# Reading a Nanobody Interface on a Thiamine-Binding Protein Domain

## The target surface

The surface covered here is mostly helical and heavily charged. Acidic and basic side chains sit close together, with a few apolar or aromatic ones between them, and loops and a short stretch of strand form one edge. The target is a thiamine-binding protein domain-containing protein, and the sequence used may be one domain of it. The binder is a nanobody, a single antibody domain that reaches its target mainly through three loops, CDR1, CDR2 and CDR3.

Target sequence: MNVVNISLQVLPVVEEEMIYPVVDKVIEYIKSTGVKYFVSPMETTMEGDIDILLDIVKKAQDICVKEGAKRVISIVKIDYKPDGVTIDEKMNKYISQ

Starting binder sequence: QVQLVETGGGLVQPGGSLRLSCAASGFDFEFYPMGWARQVPGKGLEWVSYIRMFGKTYYQDSVKGRFTISRDNAKSTVYLQMNSLKPEDTAVYYCATFNVVSPSDPRPGSWGQGTQVTVSS

Here is the predicted structure of the unmutated complex.
């Protein structure tokens, strides 16, 4: 059982007007990997195997550089429990209308 | 457009070897897990092996020790070296991107046309 939640916020060093376009490319990449994810205003939370998600974090930094960042600061939080963690058990009662 | 083109299939005797190659284009190859799935006659599609973006490899139990996967990101190519082939390995082999949430449950995303591998006397 190694299903975790990992949140990622990238802070690319780019011109102000490029911040959201670069972050959008990171979100597009996360979506394309097929992992379950949830986009929040400050970060994107991913769900899956910890090693797979950490690979995605590393590649997300490469996306920022590919899009023009000279430097990127990444803030990563890991929510781990031996029996596993899900986004749904945290969020379902709040996103049901 | 994502393209995955498999080569290297063919007819081989039991105990023989084949090397499959897959040329990828139309996407950023190095950003995704890549690997192989196979369609065995009379059975569904099953994953065979995949390799993560940074090189860690995974194999179905039935092929461990006999098959070796590798990737060359500079050439956008993934390889499957198949040794000690058995009649049970007879299948159409597909190169694929993989969506991996759990290491034991990888799921093909985009995939190619396949290459036939036949292991027969």
């Amino acid at each position: 059982m190694n299903v975790v939640n990992i949140s990622l916020q990238v802070l690319p060093v780019v011109e102000e007007e490029m911040i959201y376009p670069v972050v959008d490319k990171v979100i597009e990449y996360i979506k394309s990997t097929g992992v379950k994810y949830f986009v929040s205003p400050m970060e994107t939370t991913m769900e899956g195997d910890i090693d797979i998600l950490l690979d995605i974090v590393k590649k997300a930094q490469d996306i920022c550089v590919k899009e023009g960042a000279k430097r990127v600061i990444s803030i990563v939080k890991i929510d781990y429990k031996p029996d596993g963690v899900t986004i749904d058990e945290k969020m379902n009662k709040y996103i049901s209308q | 457009q994502v393209q995955l083109v498999e080569t290297g299939g063919g007819l081989v005797q039991p105990g023989g070897s084949l090397r499959l190659s897959c040329a990828a284009s139309g996407f950023d190859f190095e950003f995704y897990p890549m690997g192989w799935a196979r369609q065995v006659p009379g059975k569904g599609l099953e994953w065979v092996s995949y390799i993560r973006m940074f090189g860690k490899t995974y194999y179905q139990d039935s092929v461990k020790g006999r098959f070796t996967i590798s990737r060359d990101n500079a050439k956008s190519t993934v390889y499957l070296q198949m040794n000690s082939l058995k009649p049970e390995d007879t299948a159409v082999y597909y190169c694929a991107t993989f969506n991996v949430v759990s290491p034991s449950d990888p799921r093909p995303g985009s995939w190619g046309q396949g290459t036939q591998v036949t292991v027969s006397s």

Residues are numbered sequentially along each chain. No laboratory measurements enter these notes: structures and binding outcomes alike are computed.

On the target, Y29, S32 and T33 lie on one helical stretch, and D51, I52, D55, K58, K59, D62, I63 and K66 on another. M1, G34, V35 and D49 belong to the loops. In the starting binder, CDR1 places F31 on Y29, K59, D62 and I63, and Y32 on Y29 and S32, while D28 and E30 form salt bridges with K66 and K59. In CDR2, R52 engages D51, I52 and D55, and M53 and F54 cover D55 and the lysines. CDR3 lies along G34, D49 and I52.

Each candidate below changes the best design so far, called the reference. The starting binder is the first reference.

## CDR1 over Y29 and S32

The first candidate carries two mutations, Y32→E in CDR1 and S102→G in CDR3. If they are applied to the binder, binding is predicted to go down, by a large margin. In the reference, Y32 packs on the target's Y29 and S32 and hydrogen-bonds to S32, whereas S102 has no steady target contact. With both changes the model finds no placement it trusts, so no new contacts can be read. Glutamate puts a charge where an aromatic ring had been resting, which may be part of the problem, but the pair was tested together. The reference stands.

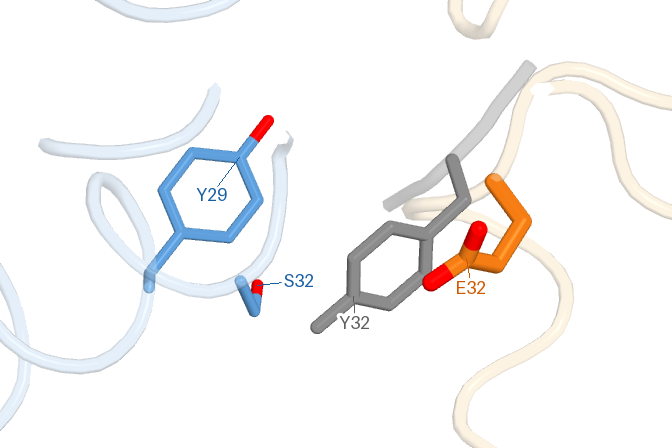
Close-up of Y32→E beside target residues Y29 and S32, with the old side chain in gray, the new one in orange and the target's residues in blue. These views use one predicted model apiece and draw its polar contacts as dashes; the text goes by what most predictions agree on, which may be fewer bonds.

The next candidate combines F31→R and Y32→W in CDR1 with P103→Y in CDR3. Scoring of this triple against the target places it far below the reference, as a prediction. F31 had packed on Y29, K59, D62 and I63, with its backbone hydrogen-bonded to Y29; Y32 had covered Y29 and S32; P103 had packed on D49. None of this can be traced in the candidate, whose pose is not trustworthy. An arginine at 31 would bring positive charge near K59, a plausible source of repulsion, though the three changes cannot be separated. The reference is unchanged.

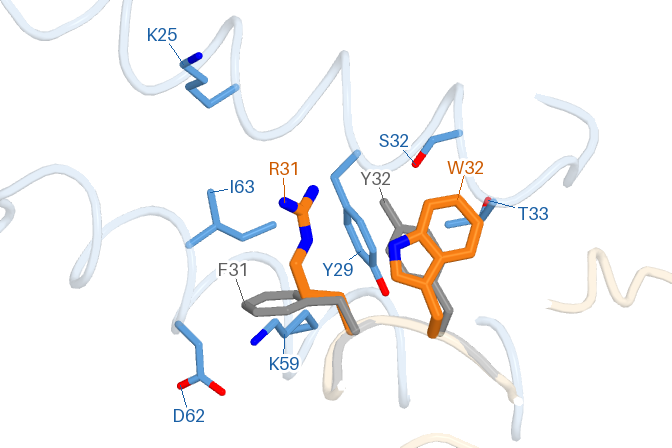
Close-up of F31→R and Y32→W, with target residues including Y29, S32, K59, D62 and I63.

## CDR2 beside D55, K58 and K59

F54→I is a single mutation in CDR2. Regarding this target, the variant is predicted to be a much worse binder than the reference. F54 packs on D55, K58 and K59; with isoleucine, the model no longer commits to a way of docking. Both side chains are apolar, so greasiness alone does not seem to be enough. The likelier loss is the flat aromatic ring, which can lie against the long side chains of lysines. F54 stays.

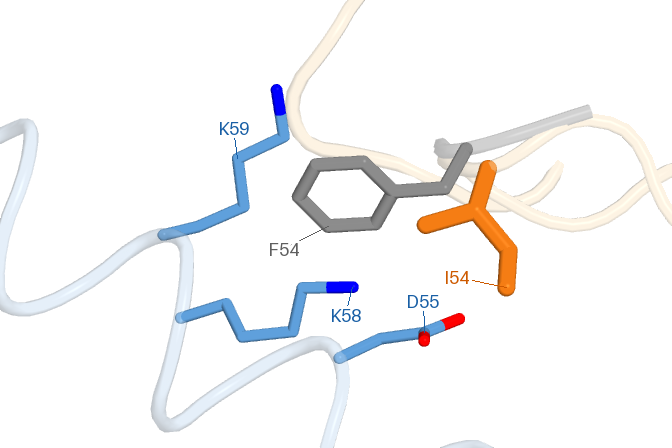
Close-up of F54→I, with target residues D55, K58 and K59.

One position earlier, the candidate is M53→E. If this mutation is applied, binding is expected to fall a long way. M53 packs on D55 and K59, and once glutamate replaces it no dependable interface is modelled. A negative side chain next to D55 probably meets repulsion, and the nearby K59 evidently does not make up for it. M53 is kept.

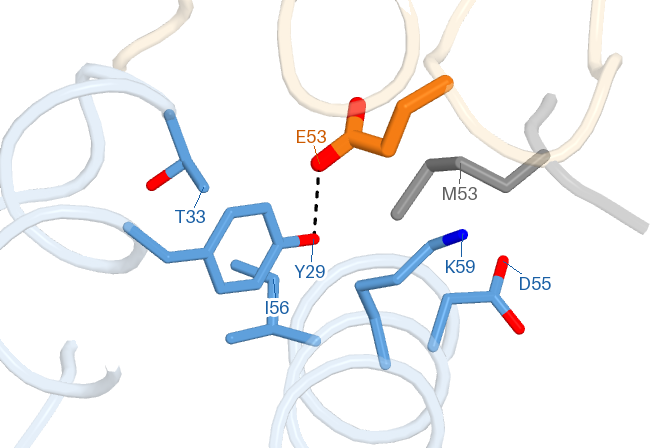
Close-up of M53→E, with target residues including D55 and K59.

## Y32, R52 and the tip of CDR3

Y32→S returns to CDR1, this time alone. Scoring of the variant against the target places it far below the reference, again by prediction. The tyrosine's packing on Y29 and S32 and its hydrogen bond to S32 are the contacts at stake, and the candidate gives no reliable pose in which to look for replacements. Serine keeps a hydroxyl but has no ring, so the inference is that the aromatic bulk matters here. The reference keeps Y32.

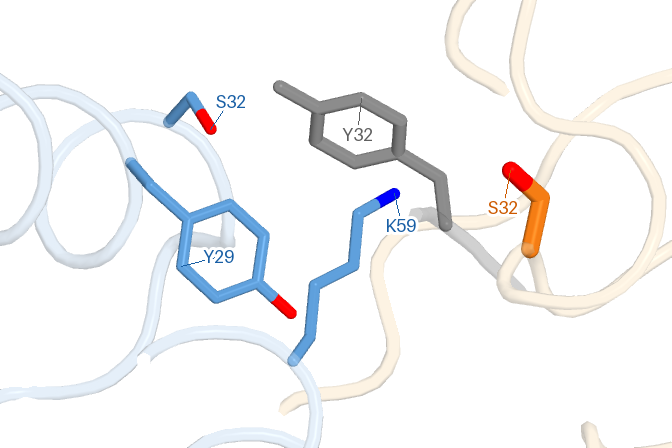
Close-up of Y32→S, with target residues Y29, S32 and K59.

The next candidate joins R52→V in CDR2 to V100→P and S102→T in CDR3. Against this target it is predicted to be a far poorer binder than the reference. R52 does a great deal of work: its side chain hydrogen-bonds to the backbone of D51, packs on D51 and I52, and forms a salt bridge with D55. V100 packs on I52, and S102 touches nothing steadily. The model is unsure how the triple would dock. Valine cannot pair with D55, which is a reasonable suspect, but the proline may also contribute. None of the three is adopted.

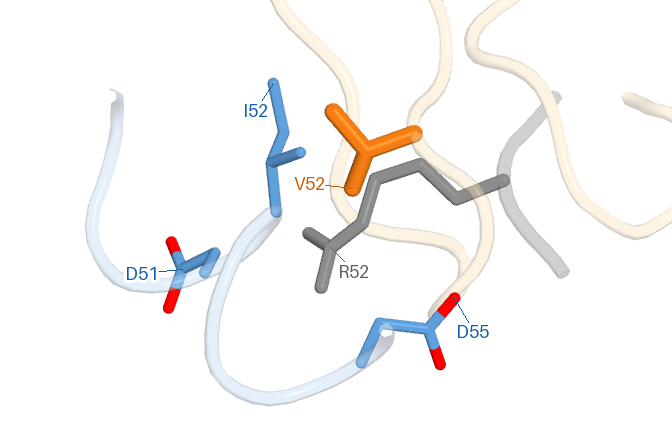
Close-up of R52→V, with target residues D51, I52 and D55.

## Position 54 and the arginine next door

F54→Y is a single mutation that keeps the ring and adds a hydroxyl. If it is applied to the binder, binding is predicted to go up, by a clear but not dramatic step. The listed contacts are the same before and after: the side chain packs on D55, K58 and K59. The contacts therefore do not explain the gain, though a slightly more polar ring may be more at ease among charged neighbors. Y54 is carried forward, and the starting binder with this change becomes the reference.

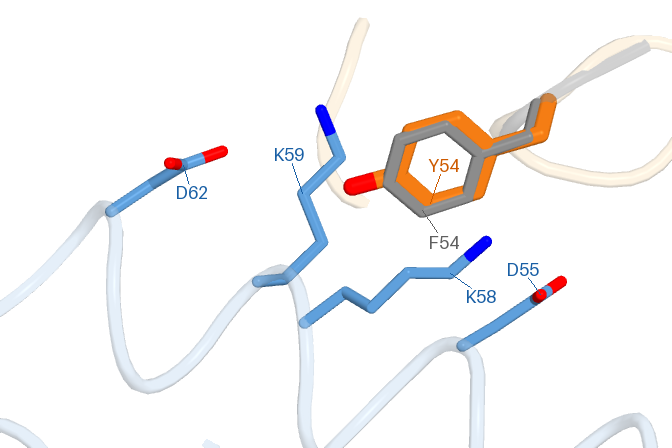
Close-up of F54→Y, with target residues D55, K58, K59 and D62.

Next, Y32→F in CDR1 is combined with R52→W in CDR2. Scoring of the pair places it far below the reference in the prediction. Phenylalanine would keep the ring over Y29 and S32 but cannot make the hydrogen bond to S32. Tryptophan would give up the arginine's charge, and with it the salt bridge to D55. No confident docking is modelled, so which loss weighs more is unresolved. Y32 and R52 both remain.

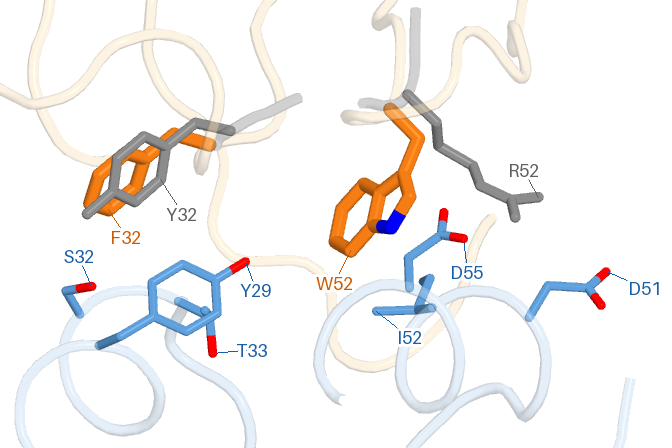
Close-up of Y32→F and R52→W, with target residues including Y29, S32, D51, I52 and D55.

Y54→S tests the newly adopted tyrosine by itself. Toward this target, the variant is predicted to bind much worse than the reference. Y54's packing on D55, K58 and K59 gives way to an interface the model cannot place with any assurance. Serine retains a hydroxyl and loses the ring, which suggests the ring is the essential part. Y54 stays.

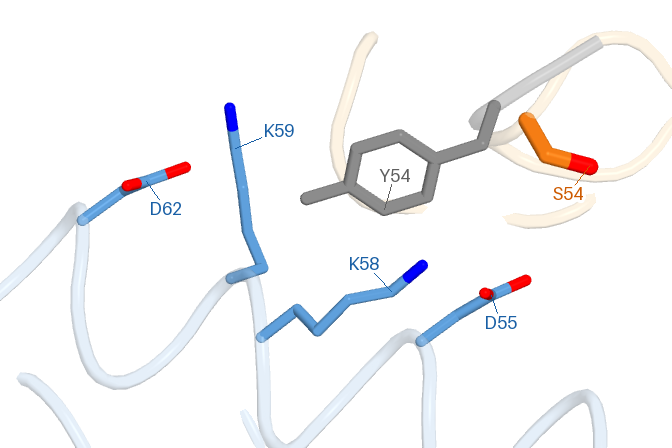
Close-up of Y54→S, with target residues D55, K58, K59 and D62.

## Charged partners: R52 and D28

R52→K swaps one positive side chain for another. If it is applied, binding is predicted to go down, and by a lot. The arginine holds the backbone of D51, packs on D51 and I52, and pairs with D55; the lysine version yields no settled pose. Positive charge alone thus appears insufficient. Arginine's larger, flatter charged group is better able to serve several contacts at once, which may be what this spot needs. R52 is retained.

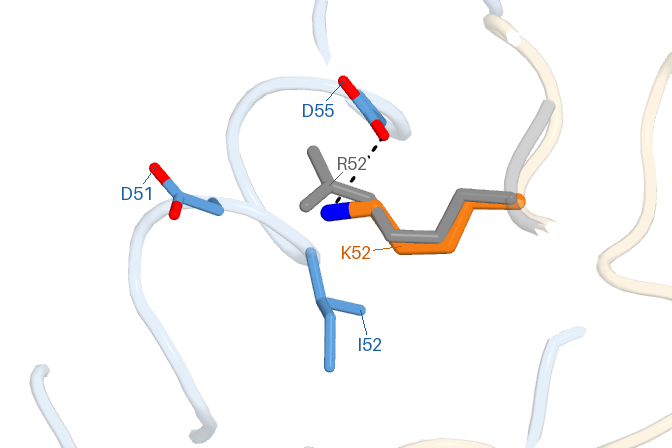
Close-up of R52→K, with target residues D51, I52 and D55.

The following candidate has three mutations, D28→S and F31→L in CDR1 and Y54→S in CDR2. Scoring against the target puts it, by prediction, far below the reference. The contacts at risk are D28's salt bridge with K66, F31's packing on Y29, K59, D62 and I63, and Y54's packing on D55, K58 and K59. None can be followed into a believable pose. Since Y54→S alone has already been predicted to be very damaging, this result says little about serine at 28 or leucine at 31. The reference is unchanged.

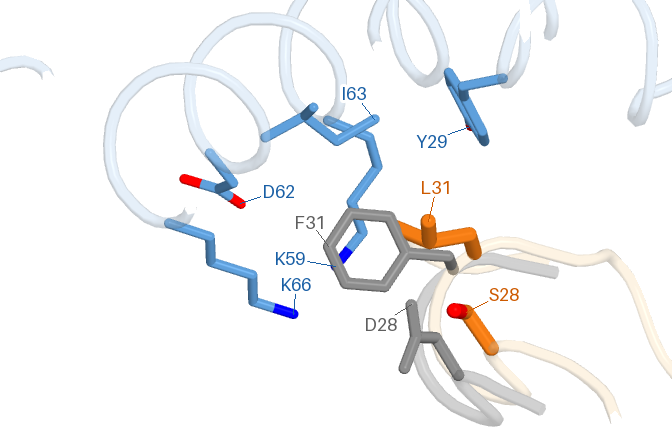
Close-up of D28→S and F31→L, with target residues including Y29, K59, I63 and K66.

D28→V isolates the aspartate. With regard to this target, the variant is predicted to be a much worse binder than the reference. D28 forms a salt bridge with K66; V28 keeps only a marginal touch on that lysine. Valine has no charge to offer a positive partner, which fits the drop. D28 remains.

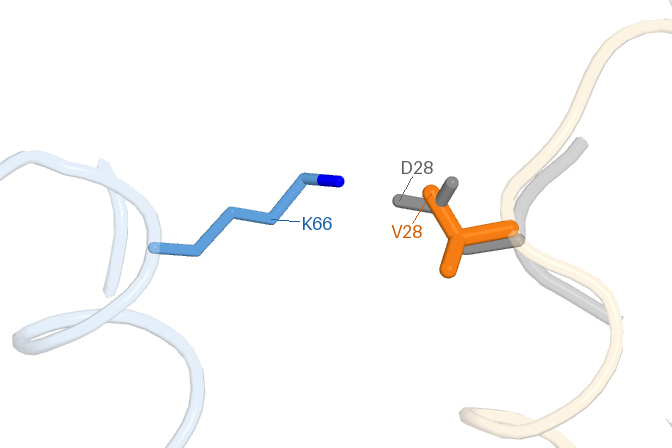
Close-up of D28→V, with target residue K66.

## CDR1 and the long CDR3 together

This candidate changes F31→D in CDR1 along with N99→K and S102→L in CDR3. If all three are applied, binding is predicted to go up, plainly though not hugely. D31 keeps the backbone hydrogen bond to Y29 and the packing on K59, gives up packing on Y29, D62 and I63, and gains salt bridges with K59 and K66. Around it, E30 switches its salt bridge from K59 to K66, while D28 loses its own. In CDR3, K99 packs on T33 as well as G34, L102 reaches M1 where S102 had no steady contact, and V101 adds packing on V35. The extra reach of the larger CDR3 side chains may help, but the gain belongs to the group. All three mutations join Y54 in the reference.

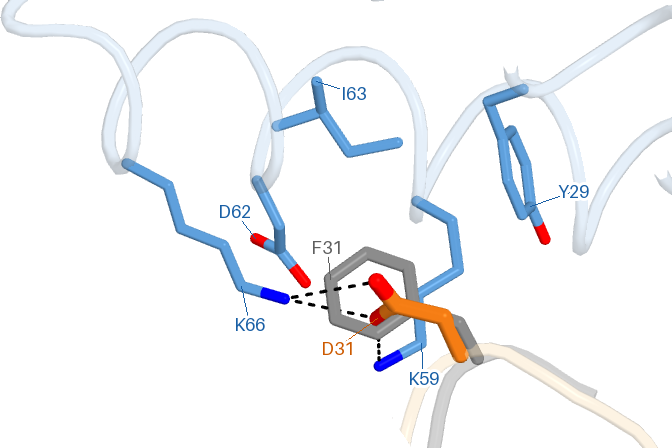
Close-up of F31→D, with target residues Y29, K59, D62, I63 and K66.

D31→L now revisits the same CDR1 position, together with P108→I near the end of CDR3. Scoring of the pair places it above the reference, a plain predicted improvement. L31 keeps the backbone hydrogen bond to Y29 and the packing on K59, trades away the salt bridges with K59 and K66, and packs on Y29 and I63. An apolar side chain suits those two neighbors, which may outweigh the lost charge pairs. Residue 108 has no steady target contact before or after, so any part it plays is not visible in the contacts. Both mutations are carried forward.

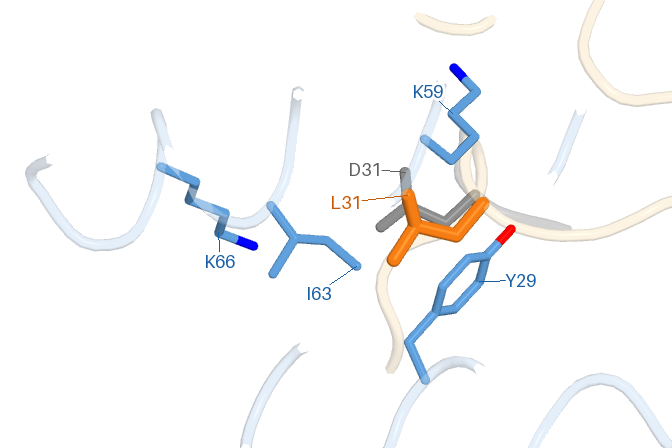
Close-up of D31→L, with target residues Y29, K59, I63 and K66.

V100→L enlarges an apolar side chain in CDR3. Against this target, the variant is predicted to be about as good a binder as the reference. Residue 100 packs on I52 in both versions. Elsewhere, R52 loses its packing on I52 and V101 its packing on V35, without a visible cost overall. One apolar side chain replacing another beside an isoleucine is a mild change, consistent with the flat result. With no gain predicted, V100 is kept.

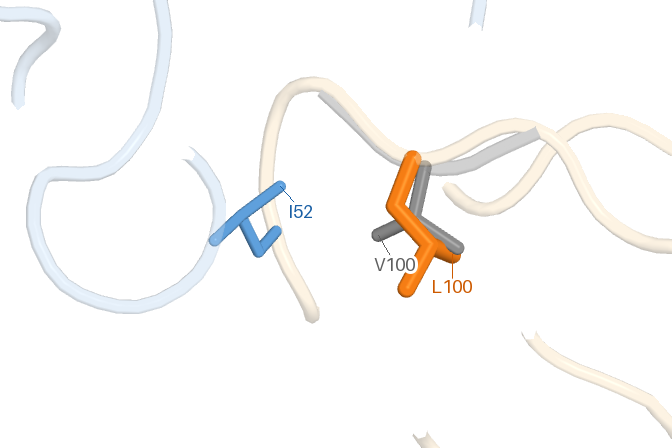
Close-up of V100→L, with target residue I52.

## Around position 54, with its neighbors

The next candidate combines L31→I in CDR1, Y54→N in CDR2 and P103→K in CDR3. If they are applied, binding is predicted to go down sharply. Here the new contacts can be read. I31 keeps Y29 and K59 but loses I63. N54 makes a hydrogen bond to D55 in place of the tyrosine's packing on D55, K58 and K59. K103 adds salt bridges with D49 and D51 to its packing, yet E30 loses its backbone hydrogen bond to K59, and L102 its packing on D49. The added charge pairs seem not to repay the lost packing, though no single change can be blamed. The reference stands.

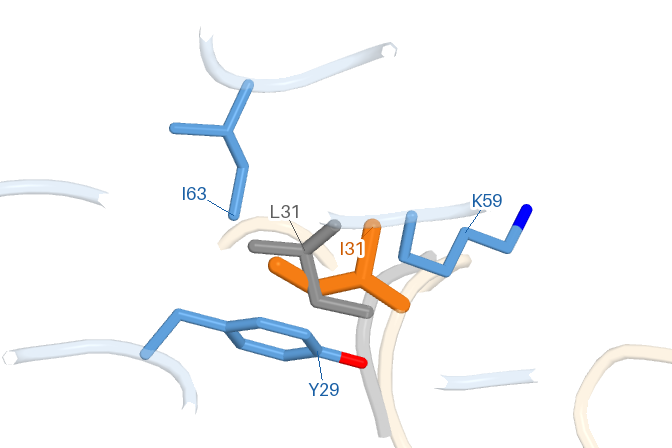
Close-up of L31→I, with target residues Y29, K59 and I63.

D28→N, Y54→D and L102→S come next, one in each loop. Scoring of this triple places it far below the reference, as predicted. In the reference, D28 is again in a salt bridge with K66, Y54 covers D55, K58 and K59, and L102 packs on M1 and D49. The candidate has no pose worth interpreting. Aspartate at 54 would lack a ring and sit near the like-charged D55, one likely difficulty among three simultaneous changes. Nothing is adopted.

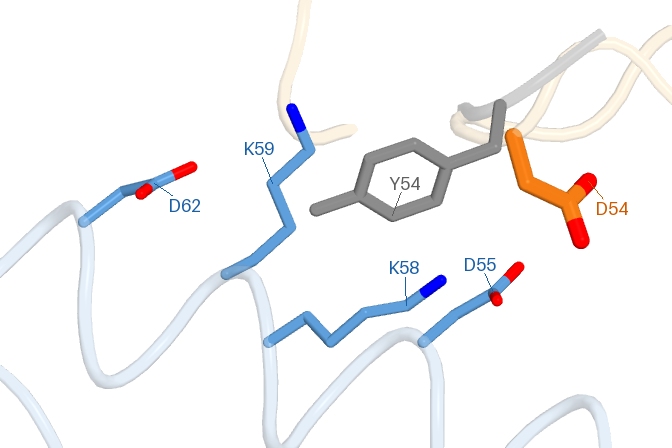
Close-up of Y54→D, the variant laid onto the earlier design's pose, with target residues D55, K58, K59 and D62.

E30→D in CDR1 is paired with Y54→Q in CDR2. Facing this target, the variant is predicted to be a much worse binder than the reference. D30 keeps the backbone hydrogen bond to K59 and even gains a salt bridge with it. Q54 hydrogen-bonds to K58 and packs on it, but contact with D55 and K59 is gone. The narrower coverage at 54 is the more visible loss, although the shared test leaves E30→D unjudged. Both original residues stay.

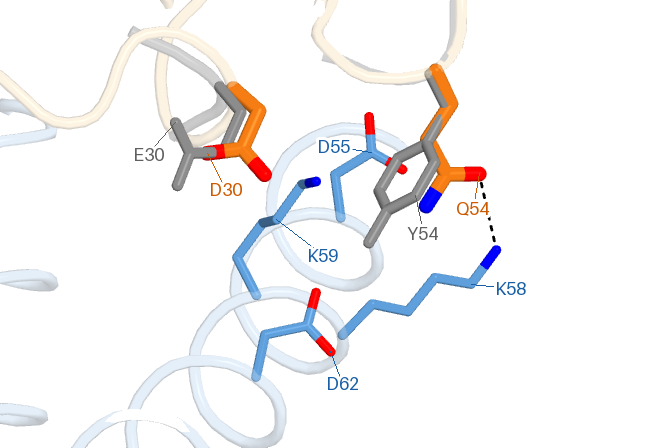
Close-up of E30→D and Y54→Q, with target residues D55, K58, K59 and D62.

Another triple places Y54→K in CDR2 beside L102→A and P103→F in CDR3. If these are applied, binding is predicted to drop by a large margin. Y54's packing on D55, K58 and K59, L102's on M1 and D49, and P103's on D49 and I52 all disappear into an uncertain pose. Lysine at 54 would set a positive charge near K58 and K59, where repulsion is likely, but the CDR3 changes may matter too. The reference is retained.

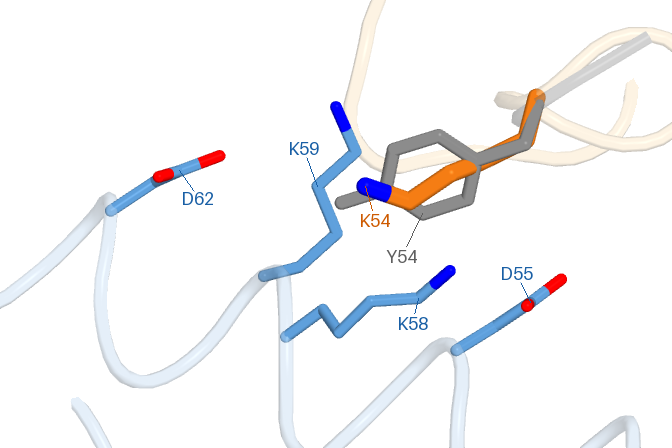
Close-up of Y54→K, the variant laid onto the earlier design's pose, with target residues D55, K58, K59 and D62.

## The final design

The best design is therefore the reference set by D31→L and P108→I. Relative to the starting binder it carries F31→L, F54→Y, N99→K, S102→L and P108→I, and it is predicted to bind far better than that start. The model is confident of its interface, but whether it binds in reality is unknown.

Final binder sequence: QVQLVETGGGLVQPGGSLRLSCAASGFDFELYPMGWARQVPGKGLEWVSYIRMYGKTYYQDSVKGRFTISRDNAKSTVYLQMNSLKPEDTAVYYCATFKVVLPSDPRIGSWGQGTQVTVSS

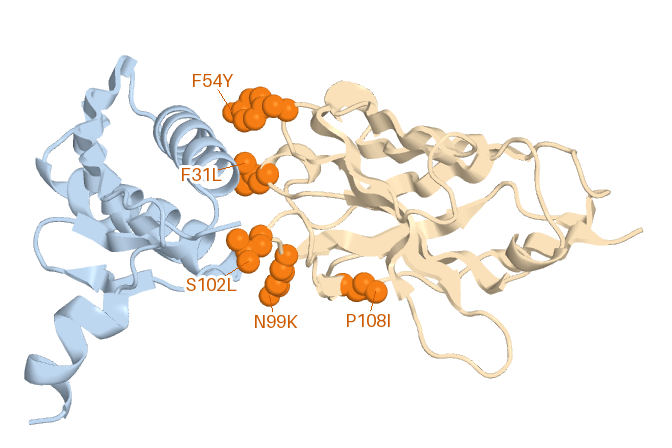
The whole final complex, with the target in pale blue, the binder in pale orange and the side chains that differ from the start as orange spheres.

## What this target wants from a binder

The predictions favor an aromatic side chain at binder position 54, over D55, K58 and K59. Tyrosine does better than phenylalanine, while isoleucine and serine, each tested alone, fare very badly. Asparagine, aspartate, glutamine and lysine also appear only in poor candidates, though always with other changes.

Position 52 favors arginine, which joins D51, I52 and D55; even lysine is predicted to be a poor substitute. Position 53 favors methionine over glutamate beside D55 and K59. Position 32 favors tyrosine over serine on Y29 and S32, and its other replacements were tested only in combination. For K66, the predictions favor a negative partner: valine at 28 is costly, although D28's salt bridge could lapse in a better design where E30 and D31 paired with K66 instead.

Position 31 is less settled. Leucine sits in the best design, packing on Y29, K59 and I63, but every change there came with others. In CDR3, a modest apolar side chain at 100 suits I52, with valine and leucine about equal. Lysine at 99 and leucine at 102 arrived in an improved group, so their separate worth is unproven, as is that of isoleucine at 108. P103 was replaced only in poor combinations, which is a reason for caution rather than a rule.

The changes to avoid, on these predictions, are those that strip the ring from 32 or 54, replace the arginine at 52, put a negative charge at 53, or leave K66 without an acidic partner. New polar contacts elsewhere are not a dependable remedy: candidates that gained them while losing the ring at 54 were still predicted to bind much worse.